Minibinder variants against Ferrimicrobium DNA-3-methyladenine glycosylase II

The starting design is a helical minibinder of 64 residues that cannot be placed reliably on its target, DNA-3-methyladenine glycosylase II from Ferrimicrobium. Every structure and binding effect described here is computed, and none is measured.

Target sequence: MADFYRNYGLPRLYRDSFDPGRSGGHTEQDAFGFLVETLVYQQLSGSSARAILERLDAATGLRAETVAVLTPEELRRIGLSGPKIKTLDRLCRSVSAAQLSQLASLDDASVRAFIEGLYGFGSWSADMFLMFHLQRFDIWPVGDLAMRRSVQRHLSGSVPLLLPELIEHGEQYRPFRSLAAWYFWADDHAQA

Starting design: GKSPVLQRLEAMAKYDFPRTAKAALDALQDPDLSDEARQQVKDFVVRWFRENIGDIPSYFMEER

Here is the predicted structure of the unmutated complex.
């Protein structure tokens, strides 16, 4: 398992978060960029999402002020779908740097409520933001397919894992459910 | 002083991130671990996780 990560490198998002000179990883501008990255990855294959994200990043640096001035046609040329263009427009109109900078001082429930209140963002996006951007250590991301797949394989093999069972399984990892989720993600990747 | 479990976790952490994560979780679930050793492991997990956990790798990002 460890040799896989050492030999294959890590995506930009993952590598940027391992900068030891950063206290917890991200600034308030990085928060907006993280939400945009999450949006791009929603319901899309990894290779397609990476290509779109790279083009959007090259055009804007993932900063709110530069994203906000792109036209829908420019965003389509970058590769964003119509629904994602609408979501991105609403994101630019609905969040401020002040709101984003305050999220780190809020508890997990308050952050979740804020992210889930944004148009086009749901519980999976909130879990990702909490776990990876804010580095909260007790997040159990039940909406993540890779984690569900790994937990199911660990517990029951061929028997499908129901959502209540997945939720209950996570309770044993309190108060470090994010660490457990990370382990299950790494295990899922090693099996692929 | 550092408990034996903390010393092992710190040594592993230099070389094997997922295995260290599993070992820390196993230690925290051990009912026989002393209160002092358990606190040392908790403090390690908070520090180590914050230093090493990052954005989700793109190949893990599979929306339900």
């Amino acid at each position: 398992m460890a040799d896989f990560y050492r030999n294959y490198g890590l995506p930009r998002l993952y590598r940027d978060s391992f900068d030891p000179g950063r206290s917890g990883g991200h600034t308030e501008q990085d928060a907006f960029g993280f939400l945009v990255e999450t949006l791009v990855y929603q319901q899309l294959s990894g290779s397609s999402a990476r290509a779109i994200l790279e083009r959007l990043d090259a055009a804007t640096g993932l900063r709110a002020e530069t994203v906000a001035v792109l036209t829908p046609e420019e965003l389509r040329r970058i590769g964003l779908s119509g629904p994602k263009i609408k979501t991105l427009d609403r994101l630019c109109r609905s969040v401020s740097a002040a709101q984003l900078s305050q999220l780190a001082s809020l508890d997990d429930a308050s952050v979740r409520a804020f992210i889930e209140g944004l148009y086009g963002f749901g519980s999976w996006s909130a879990d990702m933001f909490l776990m990876f951007h804010l580095q909260r250590f007790d997040i159990w991301p039940v909406g993540d397919l890779a984690m569900r797949r790994s937990v199911q394989r660990h517990l029951s093999g061929s028997v499908p894992l129901l959502l209540p069972e997945l939720i209950e399984h996570g309770e044993q990892y309190r108060p470090f459910r994010s660490l457990a989720a990370w382990y299950f993600w790494a295990d899922d990747h090693a099996q692929a | 002083g550092k408990s034996p479990v903390l010393q092992r976790l710190e040594a592993m952490a230099k070389y094997d991130f997922p295995r260290t994560a599993k070992a820390a979780l196993d230690a925290l679930q051990d009912p026989d671990l002393s209160d002092e050793a358990r606190q040392q492991v908790k403090d390690f997990v908070v520090r180590w996780f914050r230093e090493n956990i990052g954005d989700i790798p793109s190949y893990f990002m599979e929306e339900r």

Each variant is made from the current lead, initially the starting design, and compared with it. Mutations always refer to the binder.

The first variant combines L28K in helix 2 with I53L in helix 3. Neither original residue has contacts that can be assigned. The pair is predicted to be harmful and is dropped. It adds a charge and reshapes a hydrophobic side chain, but the binder still has no dependable placement, so contacts cannot explain the result.

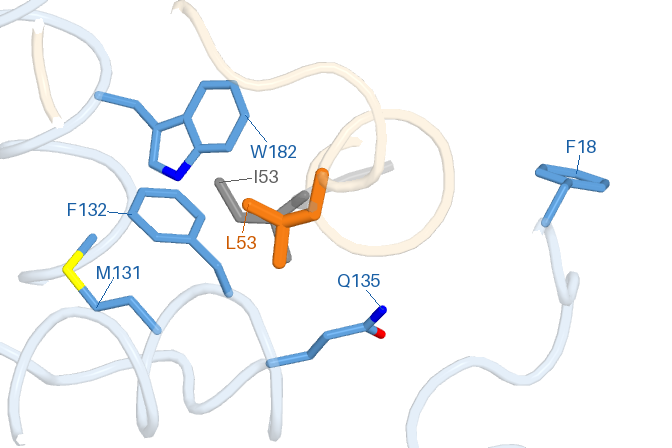
I53L is shown near target M131, F132 and Q135, with the old side chain gray, the new one orange and target residues blue. In every panel, a dashed line is a polar contact in that particular model; the description keeps to bonds found in a majority of the models.

P57K and S58R put two positive side chains into helix 3, again at positions with no assignable partners. This variant is superior by the score and becomes the current lead. The binder now has a defined position, with K57 forming a salt bridge to target E37 and lying against target F34 and F132, while R58 only grazes target L13 and S17. Charge pairing probably helps, as may the removal of a proline from within a helix, though neither mutation is tested alone.

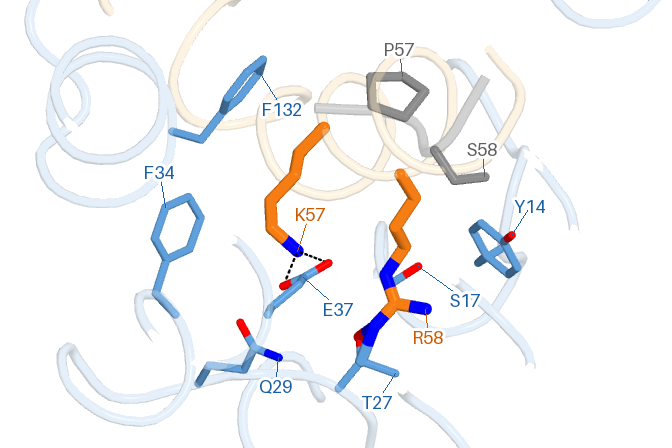
P57K and S58R are shown with target S17, F34, E37 and F132.

Next come F17I in helix 2, where the phenylalanine rests on target W182, and D55E in helix 3, where the aspartate touches target F18. Together they are predicted to be harmless, and the current lead stays. I17 still meets target W182, but E55 has no lasting partner. As the binder shifts, its tail reaches target H189 and W124 while its F49 leaves target Q135, so gains and losses may cancel.

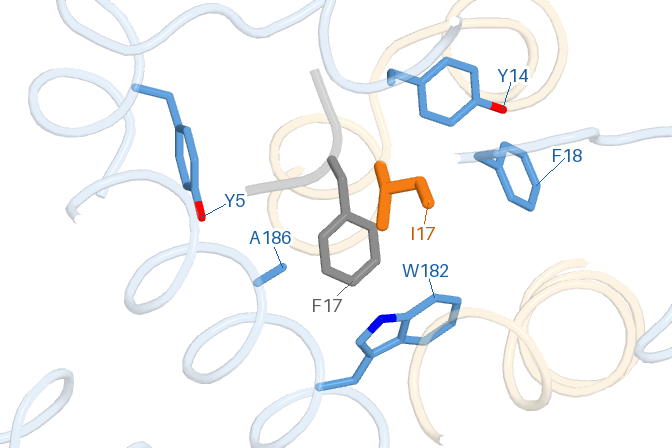
F17I is shown with target F18, W182 and A186.

F60G removes a helix 3 ring that lies against target W185 and A186. The loss is predicted to be tolerated, without a gain, and is not kept. G60 makes only faint contact, but the binder resettles, bringing I56 and Y59 onto target W185 and M61 onto target E37. These contacts may make up for the missing ring and for others lost at target F18 and Q135.

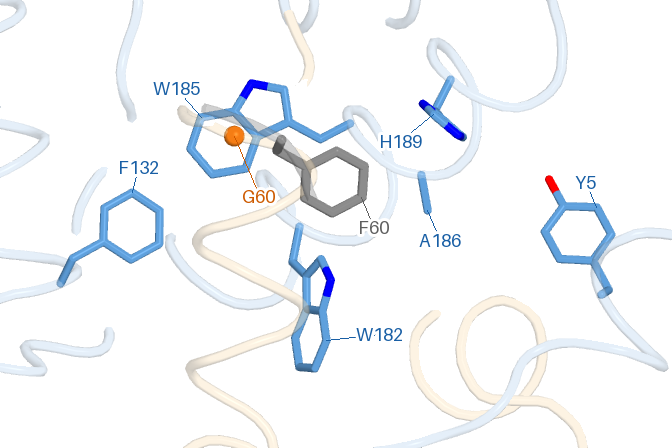
F60G is shown with target F132, W185 and A186.

L25I and V45L alter two aliphatic residues: L25 in helix 2 touches target L179 and A180, and V45 in helix 3 touches target F176 and L179. The combination is inferior by the score and is set aside. I25 now meets target Y173 and A180, while L45 keeps the valine's partners. The binder also moves, separating its W48 from target W182 and its N52 from target F18. Those losses may explain the decline, which cannot be assigned to either mutation from this pair alone.

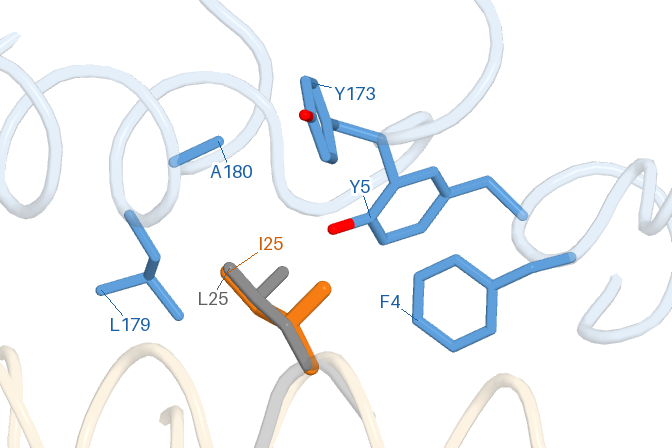
L25I is shown with target Y173, L179 and A180, with the old binder laid onto the new pose.

D55N neutralizes the aspartate beside target F18, and F60D puts an acid in place of the ring on target W185 and A186. The pair is predicted to be severely damaging and is discarded. The binder no longer has a reliable position. One plausible cause is the cost of stripping water from a carboxylate on a largely nonpolar surface, although D55N may contribute.

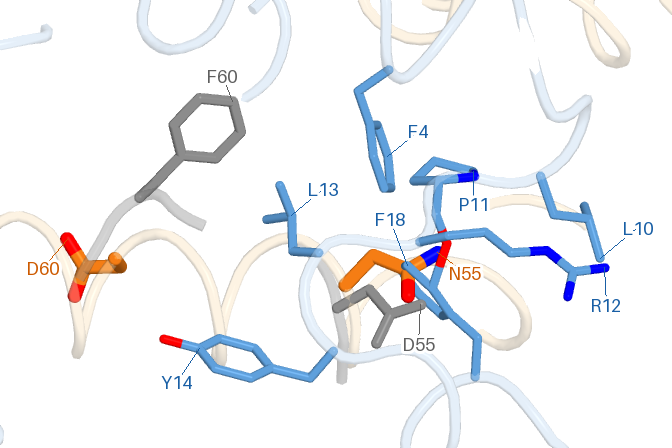
F60D and D55N are shown with target L13, Y14 and F18, with the variant laid onto the earlier design's pose.

F17P and W48F change two aromatic residues that both touch target W182, with W48 also reaching target L179. By the score this variant is far superior, and it becomes the current lead. The smaller residues keep the same partners. The binder shifts so that its A21 and N52 join them on target W182, while F49 leaves that ring and N52 leaves target F18. Less bulk may let both helices fit more closely around the tryptophan, and proline is often comfortable near the start of a helix. Each mutation's share is unknown.

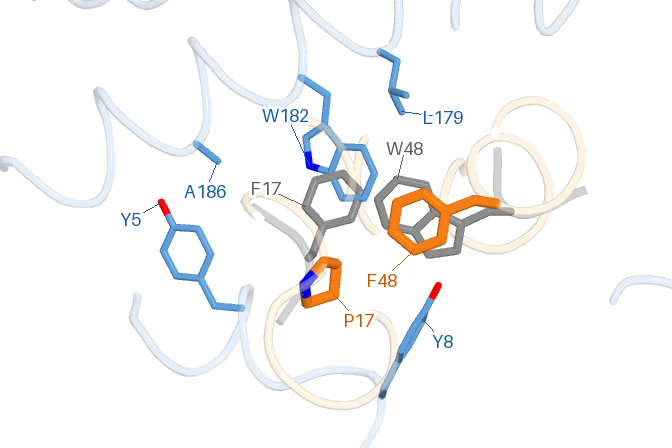
F17P and W48F are shown with target L179, W182 and A186.

N52D changes the helix 3 asparagine now resting on target W182. The effect is predicted to be very harmful, so N52 stays. No trustworthy placement remains for the binder. Because aspartate is almost the same size as asparagine, the likely problem is chemical: it loses a hydrogen bond donor and brings a negative charge up to an electron-rich ring.

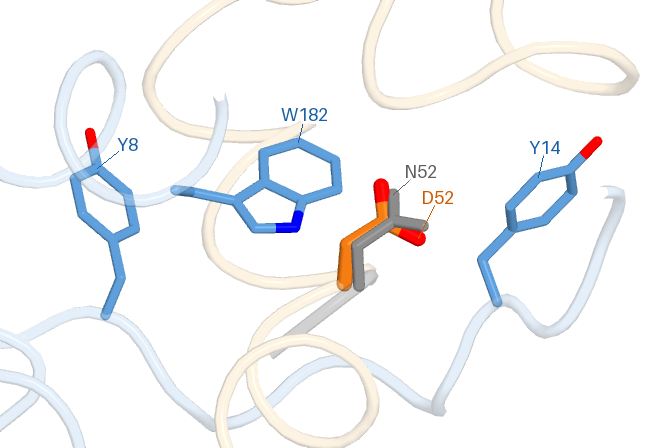
N52D is shown with target Y8, Y14 and W182.

V45L is now tried alone, at the valine that contacts target F176 and L179. It is predicted to be helpful and is carried forward. Leucine keeps both partners, and the binder adjusts so that K22 reaches target Y173 and L25 reaches target F176, although F48 loses target L179. The longer side chain may seat the helices better on this hydrophobic patch. The earlier decline with L25I could therefore reflect that mutation or the different residues then at positions 17 and 48.

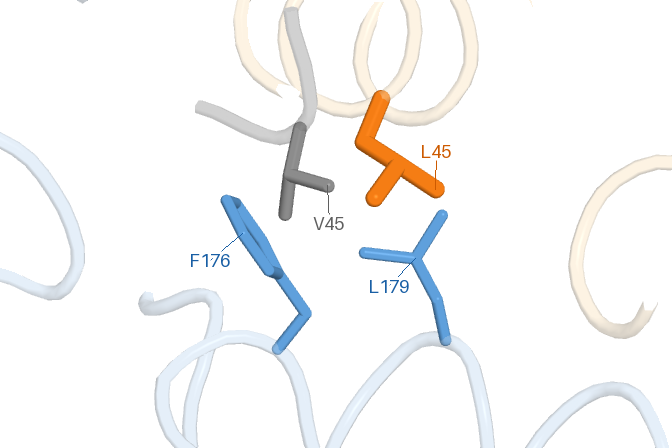
V45L is shown with target F176 and L179.

F60A trims a ring that, in the current lead, lies among target M128, F132, P141 and W185. This is predicted to be highly advantageous, and the variant takes over as the current lead. A60 still touches target F132 and W185. In the shifted complex, binder F49 gains target M131, I56 gains target W185, and E63 gains target H189. A methyl group probably leaves room for helix 3 to settle while offering packing and helical stability that glycine lacks, though F60G was tested on an earlier lead.

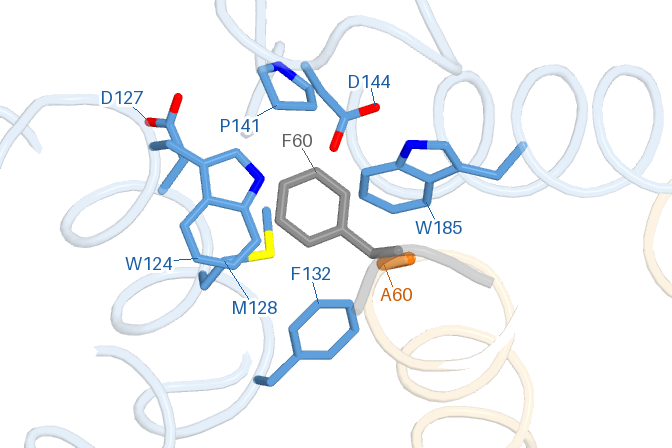
F60A is shown with target M128, F132, P141 and W185.

I53Y places an aromatic ring where the helix 3 isoleucine meets target F132 and Q135. The result is inferior by the score, and I53 is retained. Y53 lies against target F132 and hydrogen bonds to its backbone, and binder M61 picks up target E37. However, binder F49 loses target R136 and Y59 loses target W182. The new hydrogen bond apparently does not repay the disturbance caused by a larger side chain.

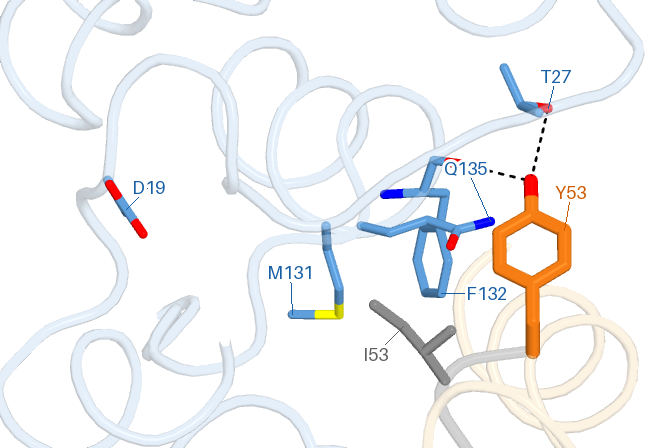
I53Y is shown with target M131, F132 and Q135.

R50N changes a helix 3 residue that just brushes target Q135, and E63H changes a tail residue lying on target H189. The two are predicted to be harmless but bring no advantage, and are not kept. N50 remains marginal. H63 stays on target H189 and adds a hydrogen bond to it through its own backbone, while binder R64 bonds to the backbone of target Y41. Such bonds on a loop may gain little over bonds to water.

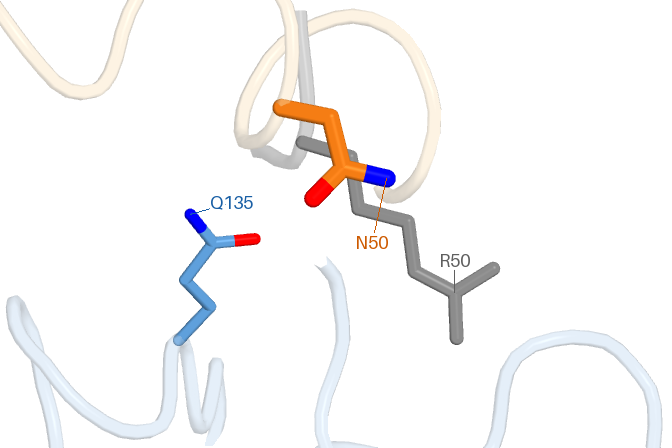
R50N is shown with target Q135.

V46I enlarges a helix 3 residue touching target F137, and D55E lengthens one that by now has no consistent partner. The score is essentially level, leaving the current lead in place. I46 reaches target F176 as well as F137, and E55 lies against target W182 and hydrogen bonds to it. The contacts do not explain why these additions bring no predicted benefit.

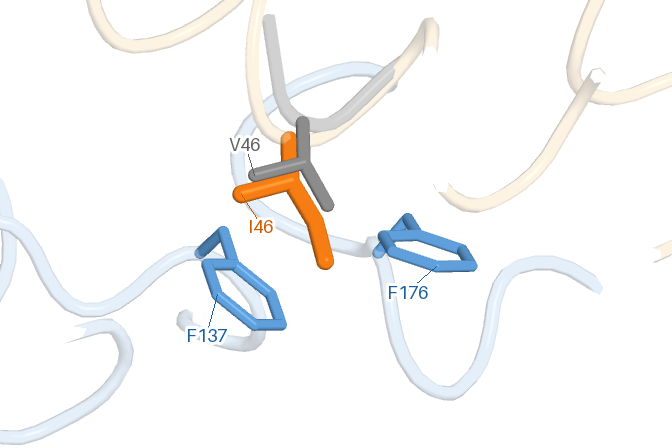
V46I is shown with target F137 and F176.

F48I replaces the ring on target W182, together with E63N at the tail contact with target H189. Both are predicted to be tolerated in combination, and neither is adopted. Each new residue keeps its predecessor's partner, suggesting that position 48 can work with an aliphatic side chain and that position 63 does not need a charge.

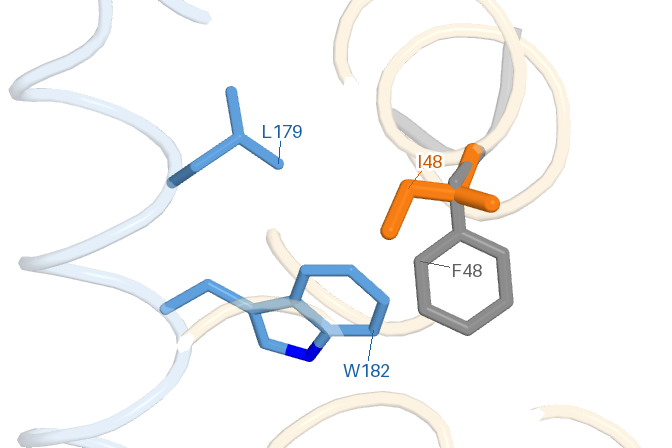
F48I is shown with target L179 and W182.

F49M is paired with E63I. Binder F49 sits in helix 3 among target M131, Q135, R136, F137, S178 and L179, while E63 touches target H189. The variant is about equal by the score, so the current lead is unchanged. The binder shifts and M49 gives up target M131 and R136 but holds the rest, while I63 stays on target H189. Flexible, nonpolar methionine seems to fill enough of this site.

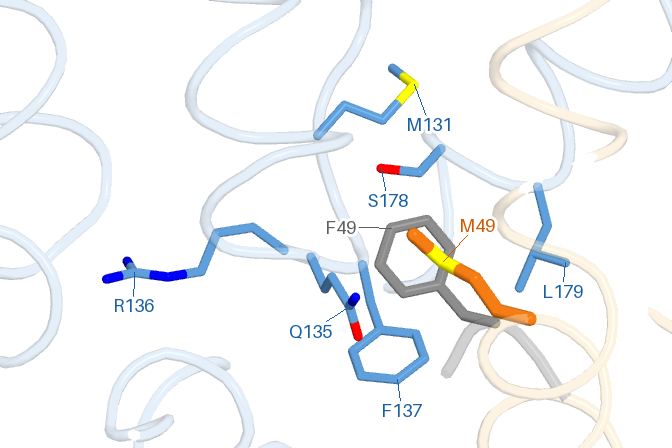
F49M is shown with target M131, Q135, R136, F137, S178 and L179.

F49M, in that same site, is then combined with I53R, at the isoleucine on target F132 and Q135. This pairing is predicted to be strongly damaging and is rejected. In the shifted complex, M49 touches only target F137, S178 and L179. R53 keeps the isoleucine's partners and hydrogen bonds to the backbone of target F132. Since F49M is tolerated alongside E63I, suspicion falls on the long, charged arginine, though the two mutations may interact.

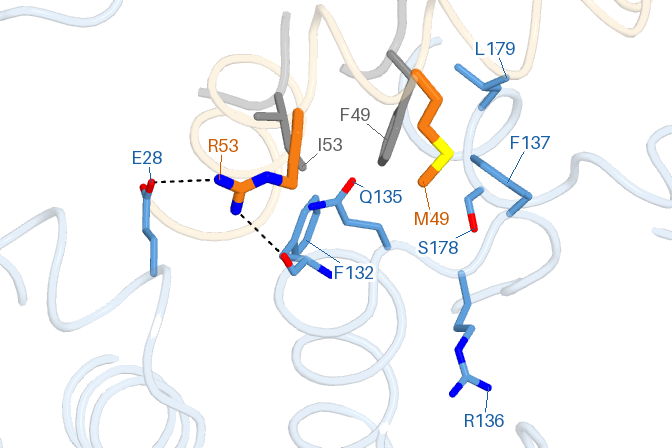
F49M and I53R are shown with target F132, Q135, F137 and L179.

The best design overall carries F17P, V45L, W48F, P57K, S58R and F60A. It is far superior to the starting design by the score, and its interface is predicted with confidence.

Final design: GKSPVLQRLEAMAKYDPPRTAKAALDALQDPDLSDEARQQVKDFLVRFFRENIGDIKRYAMEER

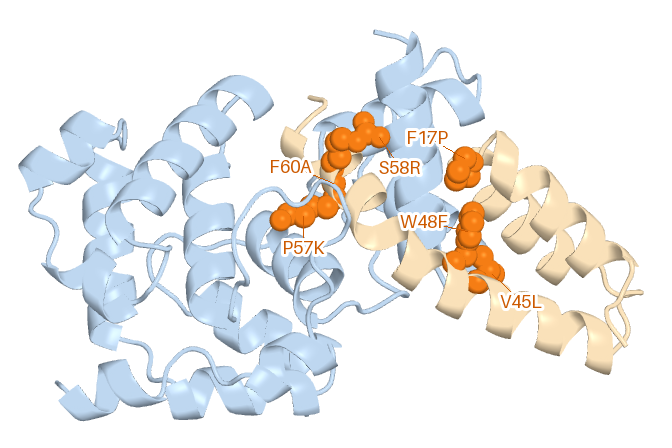
The final complex is shown with the target pale blue, the binder pale orange and side chains that differ from the start as orange spheres.

The predictions favor a binder that lays helices 2 and 3 across a largely hydrophobic surface centered on target W182. Binder P17, P18, A21, F48, N52, I56 and Y59 surround that tryptophan, with reduced bulk favored at 17 and 48 taken together, and neutral asparagine at 52. Leucines at binder positions 25, 28 and 45 cover the patch around target F176. Position 49 suits a large nonpolar residue beside target F137 and L179, while isoleucine at 53 and a small alanine at 60 fit against target F132. Binder M61 extends the packing to target Y41, W124 and M128, and the positive K57 and R64 pair with target E37 and D144, respectively.

The predictions argue against an acid at 52, tyrosine or probably arginine at 53, and a bulky ring at 60. On evidence from paired mutations, they also disfavor an acid at 60 and proline at 57. Binder positions 50 and 63 appear permissive, and 55 accepts either acid. Overall, they favor side chains sized to let the helices pack closely over those that merely add a hydrogen bond.